# Antibody contacts on a MORN repeat protein

An arginine sits between a glycine and a proline in one loop of the target, a MORN repeat variant from Saccharopolyspora, offering a binder both a charged tip and a long aliphatic stem. The rest of the site includes tyrosines, methionines and several acidic residues, many of them on strands.

Target sequence: MNEIRVDEDDTEMDETGRVFYQDEPFTGVTVEKARDGSVVSTYSYFAGYPDGPFKEWRSNDQPREEGTMRDGRPVGILREWHPHGQLATETEFDDHGSLIRKNSWTEDGTPD

Starting antibody Fv: VH: QVQLVQSGAEVKKPGASVKVSCKASGYISRNNIINWMRQAPGQGLEWMGWIIWDDGKTTYADKFQGRVTFTLDTSISTAYMELSRLRSDDTAVYYCARSLSGITTYPDYWGQGTLVTVSS VL: DVVMTQSPLSLPVTLGQPASISCRSSQSLDNDWGYTLLHWYLQKPGQSPQLLIYLVSKRASGVPDRFSGSGSGTDFTLKISRVEAEDVGVYYCMQTLQLPLTFGQGTKLEIK

Co-folded model of the target and the binder:
């Protein structure tokens, strides 16, 4: 399936938080780039609202955060990483965006 | 499982300003919305406006436009509401409440409320 | 502005009996995706409001099944099949279709 990928800087948000591209509610993926051109985030949208995968990076291929949205709500497993690649948190959400459980680890991988 | 903890009660004189804080604990995504409501003693709920976490975009109900300012300090996960030129009829409990921007939206978690009393 | 009108404003009820609260909006609360943006909150004595029912009929987490919501368009109803002492408080309907967000006047439920 082909998806529309646009620069986040070319999008706008209305007063309700709905995202637009070229004056239309956006369906596709926004890409945010650092000044050096490296990708720092991708966010999926349907009809202007977060829906589908999102990812954030610290630099190059080092992840910061990833998860999935549905109708603007987090669903499933959201993961966050410490700066040097160790998993920091795993948070599970139900289909309504409510927290089910959260696990955390220190920078050296010890459970919190 | 979001918790919103508000600052303590305030007593103010007419003409003063008040700033109420609302600290969120839990998961803050880009599309979090912090609503502000108030409730005068013995009265119903009134929406004052909201602020969107992503870019700090604010919307104020017309009644409060020009007297209220919403701000964020994302480093401490805290939203603020400042109401200026206070009058006695601004005496109320002020609430923050979280919603998510999406195809559907509604306040799902509420702060405990902050009583602001305006008296001479 | 969308005006929300509740009735009754005062509702004395005998323990164990049913209760019904009406909410009427000045315009349809349906969005373009077929959702109806009408919600119910309970404010127990001395507490902040808490979400009870969202999207007309969906119970929030932890809400007992004796609470049910129904309605469409502009006419909505909250029902309690058997009132318990813990149900005392003020019930508000709320619309989130249009800014400004608006509430009904509230219905104070008391035990006779």
């Amino acid at each position: 399936m082909n998806e529309i990928r646009v620069d986040e800087d070319d999008t706008e948000m209305d007063e309700t938080g709905r995202v637009f591209y070229q004056d239309e509610p956006f369906t596709g993926v926004t890409v945010e780039k650092a000044r050096d051109g490296s990708v720092v985030s991708t966010y999926s949208y349907f009809a202007g609202y977060p829906d589908g995968p999102f990812k954030e990076w610290r630099s190059n291929d080092q992840p910061r955060e990833e998860g999935t949205m549905r109708d603007g709500r987090p669903v499933g497993i959201l993961r966050e990483w410490h700066p040097h690649g160790q998993l920091a948190t795993e948070t599970e959400f139900d289909d309504h965006g409510s927290l089910i459980r959260k696990n955390s680890w220190t920078e050296d991988g010890t459970p919190d | 499982q979001v918790q919103l903890v508000q600052s303590g009660a305030e007593v103010k004189k007419p003409g003063a300003s008040v700033k109420v804080s609302c600290k969120a604990s839990g998961y803050i995504s880009r599309n979090n919305i912090i609503n502000w409501m108030r409730q005068a003693p013995g009265q119903g709920l009134e929406w004052m406006g909201w602020i969107i976490w992503d870019d700090g975009k604010t919307t104020y109900a017309d009644k409060f436009q020009g007297r209220v300012t919403f701000t964020l300090d994302t480093s401490i996960s805290t939203a603020y509401m400042e109401l200026s030129r206070l009058r006695s009829d601004d005496t109320a409990v002020y609430y923050c409440a979280r919603s998510l921007s999406g195809i559907t939206t509604y306040p799902d978690y509420w702060g405990q409320g902050t009583l602001v009393t305006v008296s001479s | 502005d969308v005006v929300m009108t509740q009735s009754p404003l005062s509702l004395p009820v005998t323990l164990g009996q049913p209760a019904s609260i009406s909410c009427r909006s000045s315009q349809s609360l349906d969005n373009d995706w077929g959702y109806t943006l009408l919600h119910w909150y309970l404010q127990k004595p001395g507490q902040s409001p808490q979400l009870l029912i969202y999207l007309v009929s969906k119970r929030a987490s932890g809400v007992p099944d004796r609470f049910s919501g129904s309605g469409s368009g502009t006419d909505f109803t909250l029902k309690i099949s058997r009132v318990e002492a813990e149900d005392v408080g003020v019930y508000y309907c709320m619309q989130t279709l249009q800014l400004p967000l608006t509430f009904g006047q509230g219905t104070k439920l008391e035990i006779k």

Nothing here has been assayed: all structures and effects on binding are model predictions. Binder residues are labelled heavy or light, and numbering is sequential along each chain. Each step makes one swap in the working design, the best design up to that point.

## Heavy CDR3 and CDR2

Step 1. The binder bearing heavy G102S is predicted to fall far short of the working design. The glycine lies in light contact with target Y49, D71 and G72, whereas the serine variant cannot be placed on the target reliably. The loop may need glycine's small size or backbone freedom, but there are no new contacts to check this against. Glycine stays.

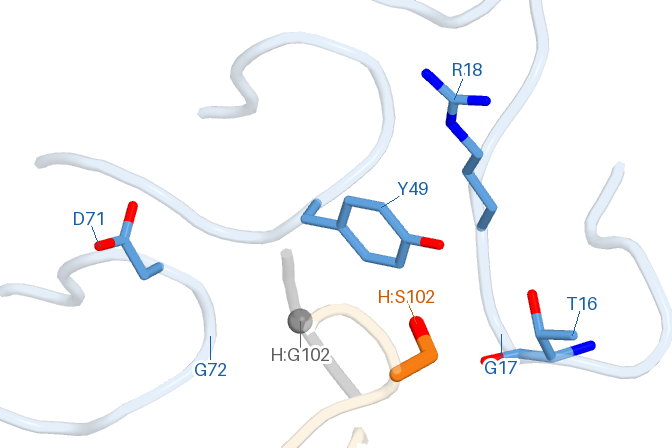
Heavy G102S laid onto the earlier design's pose, with the old residue in gray, the new side chain in orange and target residues, including Y49, D71 and G72, in blue. Only one of the repeated predictions is pictured each time, with dashes for its possible hydrogen bonds; the discussion ignores those that don't recur across predictions.

Step 2. If the binder undergoes heavy D55R, its complex is expected to form much more readily. The aspartate only grazes target M13, while arginine packs against it and hydrogen-bonds to target T11. Elsewhere, heavy Y27 gains a hydrogen bond to target E65, and heavy N31 settles against target G72. Longer reach and a positive charge plausibly suit this acidic stretch of the target. The swap joins the working design.

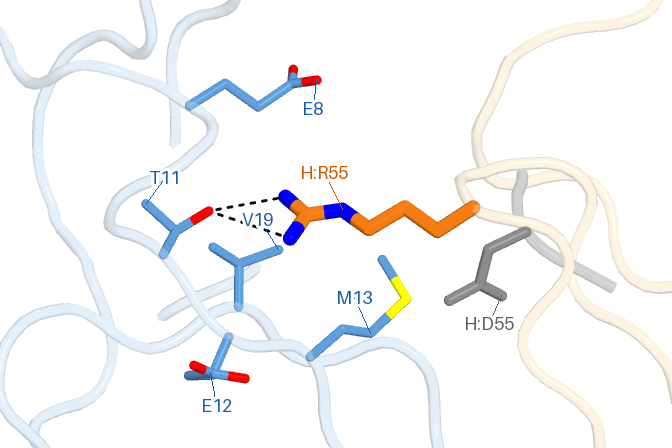
Heavy D55R beside target T11, E12 and M13.

Step 3. Heavy L100K probably impairs binding severely, according to the model. Both leucine and lysine rest against target R73, but the variant loses the hydrogen bond from heavy S101 to the backbone of target T16. Placing a positive charge beside an arginine may add to the cost. Leucine stays.

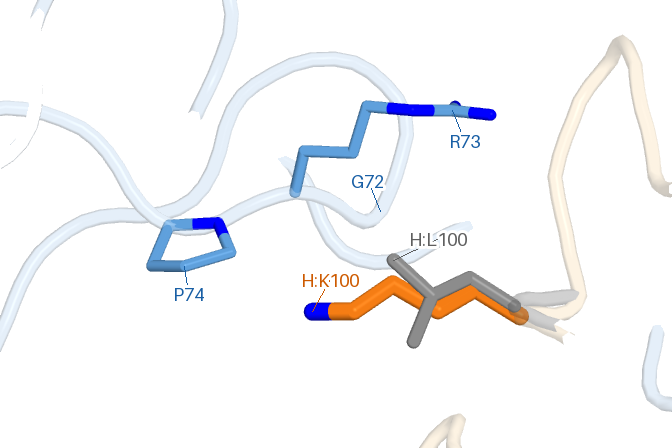
Heavy L100K with target G72, R73 and P74.

## Heavy CDR1 and CDR3 across the strands and loops

Step 4. The binder bearing heavy R30N is predicted to underperform the working design. Arginine forms salt bridges with target E8 and E32, lies against target Y43 and hydrogen-bonds to target Y45. The shorter, neutral asparagine keeps only a faint contact with that Y43, which likely explains the decline. Arginine is retained.

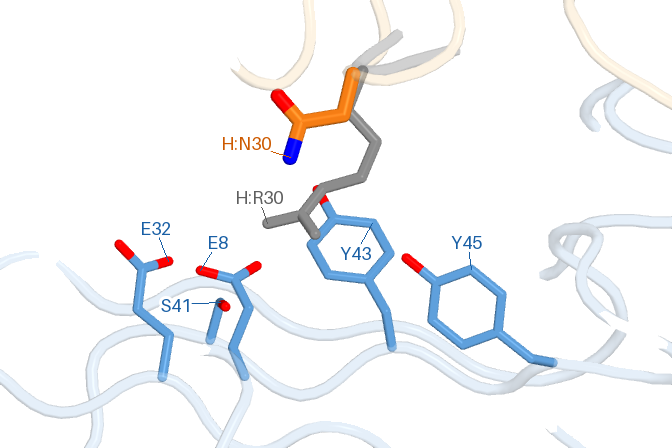
Heavy R30N near target E8, E32, Y43 and Y45.

Step 5. With heavy Y106F, the complex is expected to form about as readily as before. Tyrosine only brushes target R73 in the working design, and phenylalanine packs more fully against it. The hydroxyl appears dispensable, but removing it brings no clear benefit, so tyrosine stays.

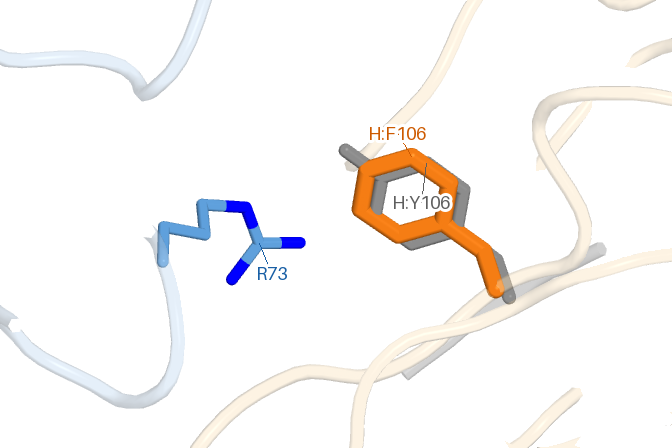
Heavy Y106F next to target R73.

Step 6. Heavy I103G is predicted to impair binding. Isoleucine packs against target Y49 and D71. Glycine instead makes a backbone hydrogen bond to that aspartate, and light W33 picks up contact with target Y49. These gains apparently do not replace the branched hydrophobic side chain, which is kept.

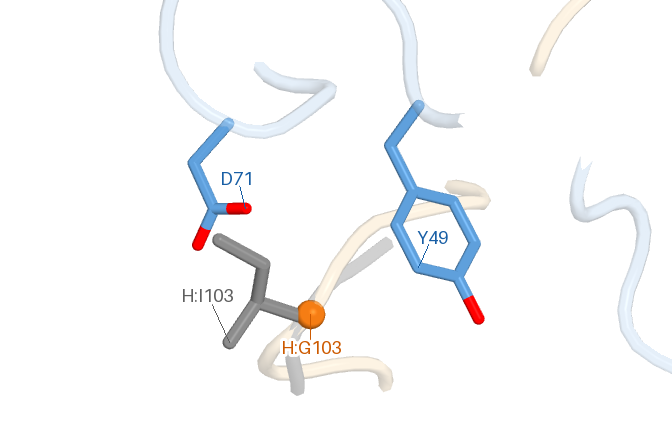
Heavy I103G with target Y49 and D71.

Step 7. The binder bearing heavy R30K does far worse than the working design in the model. Lysine preserves both salt bridges and the packing against target Y43, but loses the hydrogen bond to target Y45. Heavy D54 ends up near the like-charged target E32, while heavy Y27, N31 and I52 each lose a contact. Since neutral asparagine costs less, charge alone cannot explain this position, and the wider disturbance may matter more. Arginine remains.

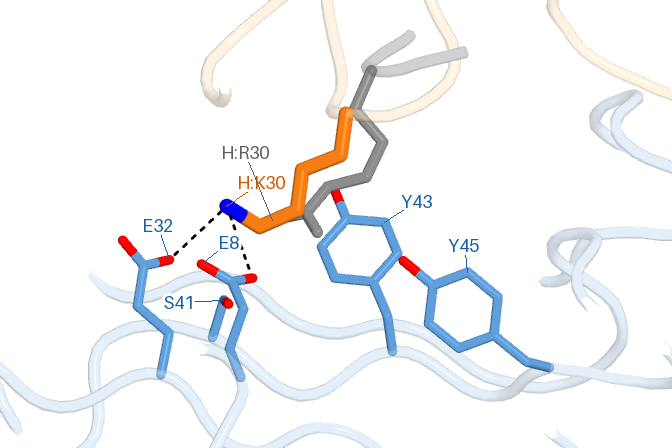
Heavy R30K among target E8, E32, Y43 and Y45.

Step 8. If the binder undergoes heavy S101T, its complex is predicted to form about as readily. Serine's hydrogen bond to the backbone of target T16 gives way to glancing contacts with target T16, G17, P50, D71 and G72, and heavy I52 loses its packing against that T16. The hydrogen bond therefore seems inessential. The swap is not carried forward.

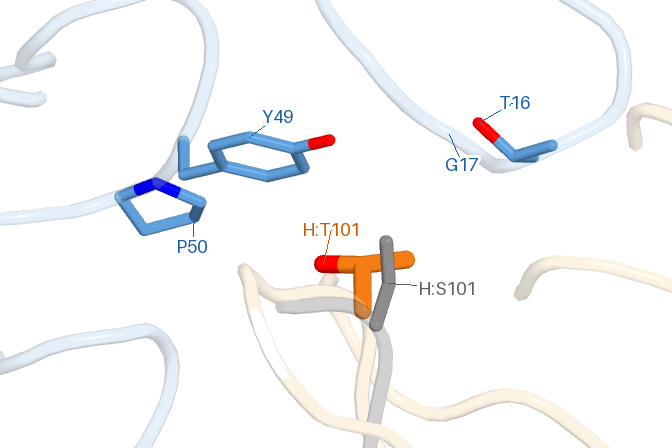
Heavy S101T near target T16, G17 and P50.

Step 9. Heavy Y27V makes little difference to computed binding. Tyrosine hydrogen-bonds to target E65 and lies against target P74 and L78, whereas valine contacts target F93. Heavy T104 gains hydrogen bonds to target R73, and heavy N31 loses its packing against target G72. The gains and losses may cancel, and tyrosine stays.

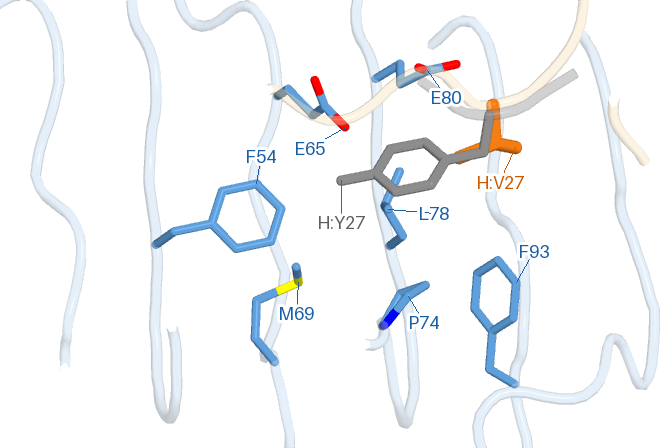
Heavy Y27V with target E65, P74, L78 and F93.

Step 10. The binder bearing heavy R30E is predicted to underperform the working design by a wide margin. The salt bridges to target E8 and E32 disappear, along with the contacts to both tyrosines, and the glutamate sits close to target E56. Heavy Y27 also loses its hydrogen bond to target E65. Repulsion within an acidic patch is a likely cause, and the swap is dropped.

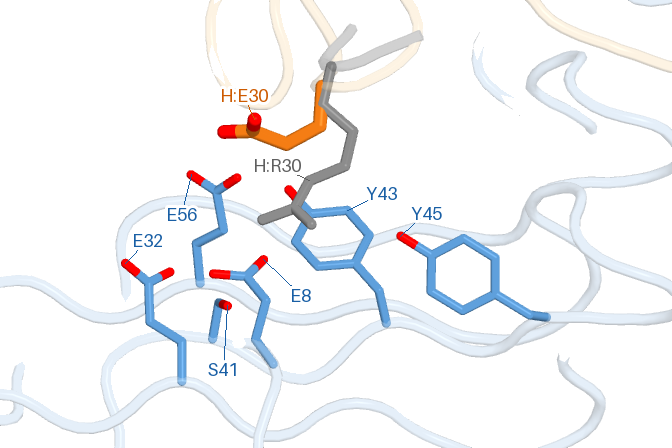
Heavy R30E with target E8, E32, Y43 and E56.

Step 11. With heavy L100G, the complex is expected to form far less readily. Leucine leans on target R73, while the glycine variant yields no dependable bound structure. Taken with the lysine result, this suggests a need for uncharged bulk against that arginine. Leucine is retained.

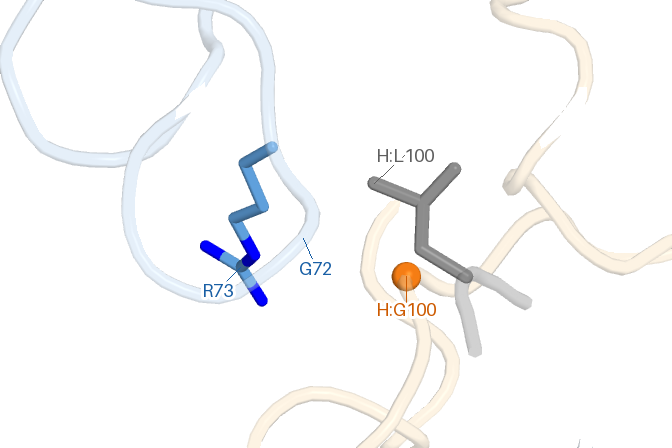
Heavy L100G beside target G72 and R73.

Step 12. Heavy N31F is predicted to improve binding. Asparagine contacts target P50 and G72 and hydrogen-bonds to the glycine's backbone. Phenylalanine gives up that bond but keeps both packing contacts and adds target Y43, Y45 and M69, a largely nonpolar patch that plausibly suits an aromatic ring.

Other contacts shift too. Heavy T104 gains a backbone hydrogen bond to target D71 and light L99 meets target T16, while heavy I52, S101 and I103 each lose a contact. The working design now carries heavy N31F/D55R.

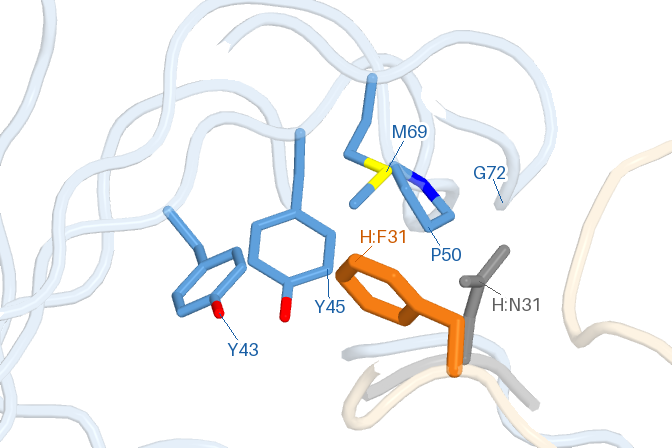
Heavy N31F among target Y43, Y45, P50, M69 and G72.

Step 13. The binder bearing heavy T104H falls far behind the working design in the model. Threonine hydrogen-bonds to target D71 through both backbone and side chain, whereas histidine bonds to and packs against target R73. Heavy R30 and S101 find new partners, but heavy Y27, R30 and F31 each lose a contact. The small hydroxyl side chain may fit the aspartate in a way the larger ring cannot. Threonine stays.

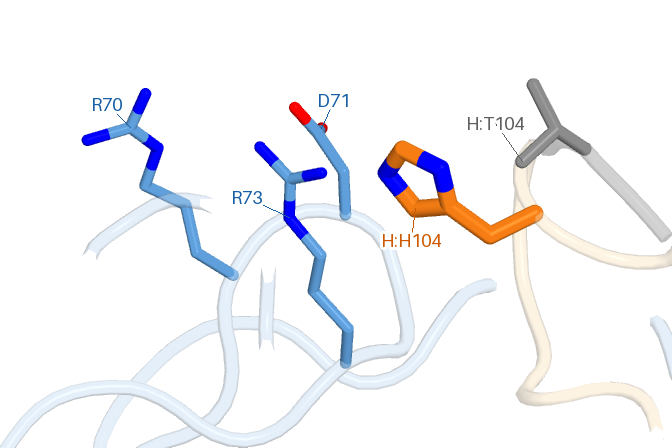
Heavy T104H near target R70, D71 and R73.

Step 14. If the binder undergoes heavy Y27T, its complex is predicted to form much less readily. Tyrosine here hydrogen-bonds to target E65 and packs against it and target M69, P74 and L78. Threonine merely skims target R64 and E80, heavy F31 loses contact with target Y45 and G72, and the heavy CDR3 contacts rearrange.

Similarly sized valine is tolerated in step 9, so losing the ring is not a full explanation. Threonine's polarity or the presence of heavy F31 could account for the difference. Tyrosine is kept.

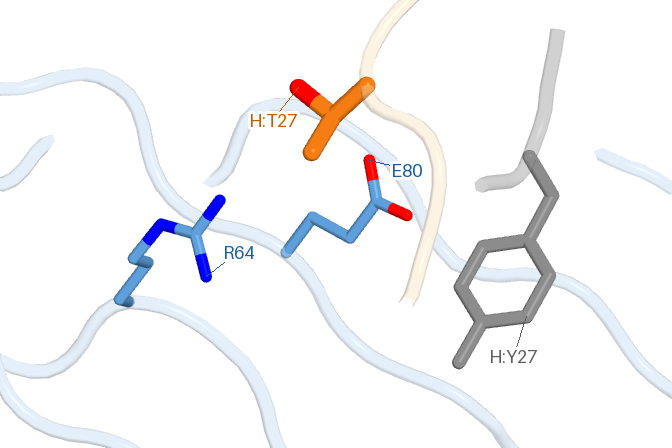
Heavy Y27T, with the old binder laid onto the new pose, near target R64 and E80.

## Light CDR3

Step 15. Heavy and light loops alike stay as they are in sequence except for light T96S, which is predicted to make no real difference to binding. Neither side chain has a steady target contact, which may explain the tolerance, although light L99 loses its packing against target T16. Threonine stays.

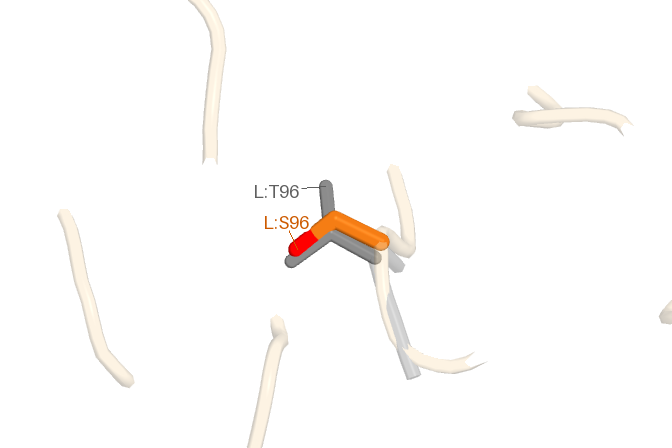
Light T96S, with no target residue close enough to be drawn.

## Around target E15, T16 and G17

Step 16. The binder bearing heavy S101V is predicted to outperform the working design. Serine by now has only loose contacts, while valine packs against target G17 and P50. Heavy I52 trades target M13 for T16 and light W33 gains target R18, though heavy F31 and light L99 each lose a contact.

A nonpolar side chain may suit this spot better than a hydroxyl. The neutral result for threonine fits that reading, although it comes from a design without heavy F31. Valine is carried forward.

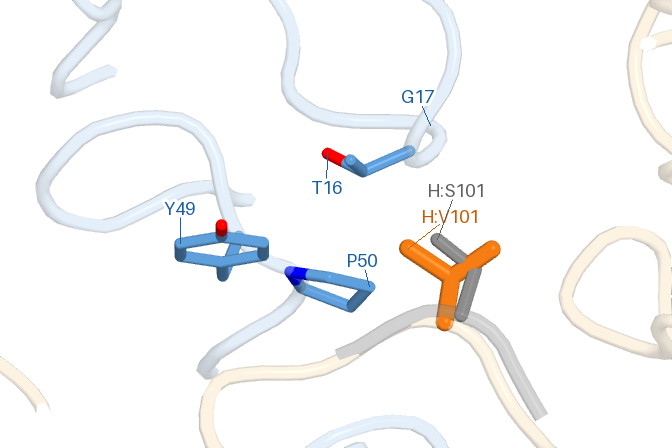
Heavy S101V beside target T16, G17, Y49 and P50.

Step 17. With heavy W50V, the complex is expected to form about as readily. Tryptophan hydrogen-bonds to the backbone of target E15 and rests against target T16. Valine hardly reaches that E15, and heavy T59 loses its own bond to the same backbone. The contacts do not explain why these losses cost so little. Tryptophan stays.

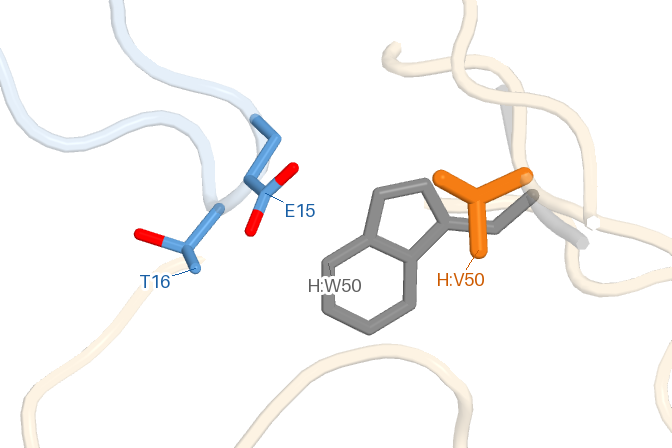
Heavy W50V with target E15 and T16.

## The whole interface

The best design overall carries heavy N31F/D55R/S101V. It is predicted to bind far better than the starting design, and its interface is modelled with confidence.

Final sequence: VH: QVQLVQSGAEVKKPGASVKVSCKASGYISRFNIINWMRQAPGQGLEWMGWIIWDRGKTTYADKFQGRVTFTLDTSISTAYMELSRLRSDDTAVYYCARSLVGITTYPDYWGQGTLVTVSS VL: DVVMTQSPLSLPVTLGQPASISCRSSQSLDNDWGYTLLHWYLQKPGQSPQLLIYLVSKRASGVPDRFSGSGSGTDFTLKISRVEAEDVGVYYCMQTLQLPLTFGQGTKLEIK

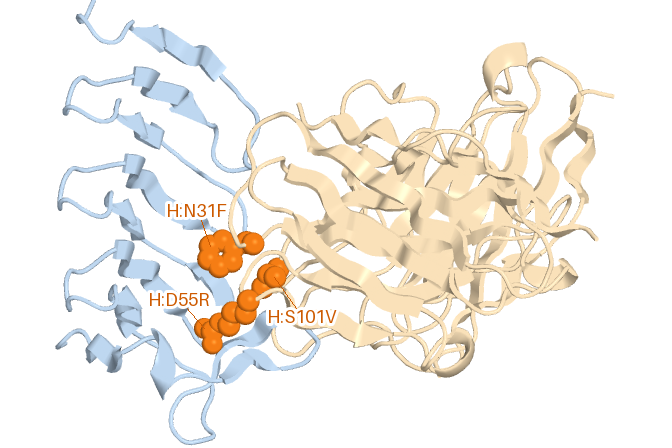
The final complex, with the target in pale blue, the binder in pale orange and the side chains of heavy N31F/D55R/S101V as orange spheres.

The predictions favor an interface carried mainly by the heavy chain. They prefer arginine at heavy 30, bridging target E8 and E32, and at heavy 55, reaching target T11 and M13. Nonpolar packing comes from heavy F31 on the patch around target Y43, Y45, P50 and M69, heavy L100 against target R73, heavy V101 against target G17 and P50, and heavy I103 against target Y49. They also favor keeping glycine at heavy 102, threonine at heavy 104 for target D71, and tyrosine at heavy 27, where valine is tolerated in an earlier background.

Heavy W50V, heavy Y106F and light T96S each appear neutral. The predictions argue against lysine, asparagine or glutamate at heavy 30, lysine or glycine at heavy 100, serine at heavy 102, glycine at heavy 103, histidine at heavy 104 and threonine at heavy 27.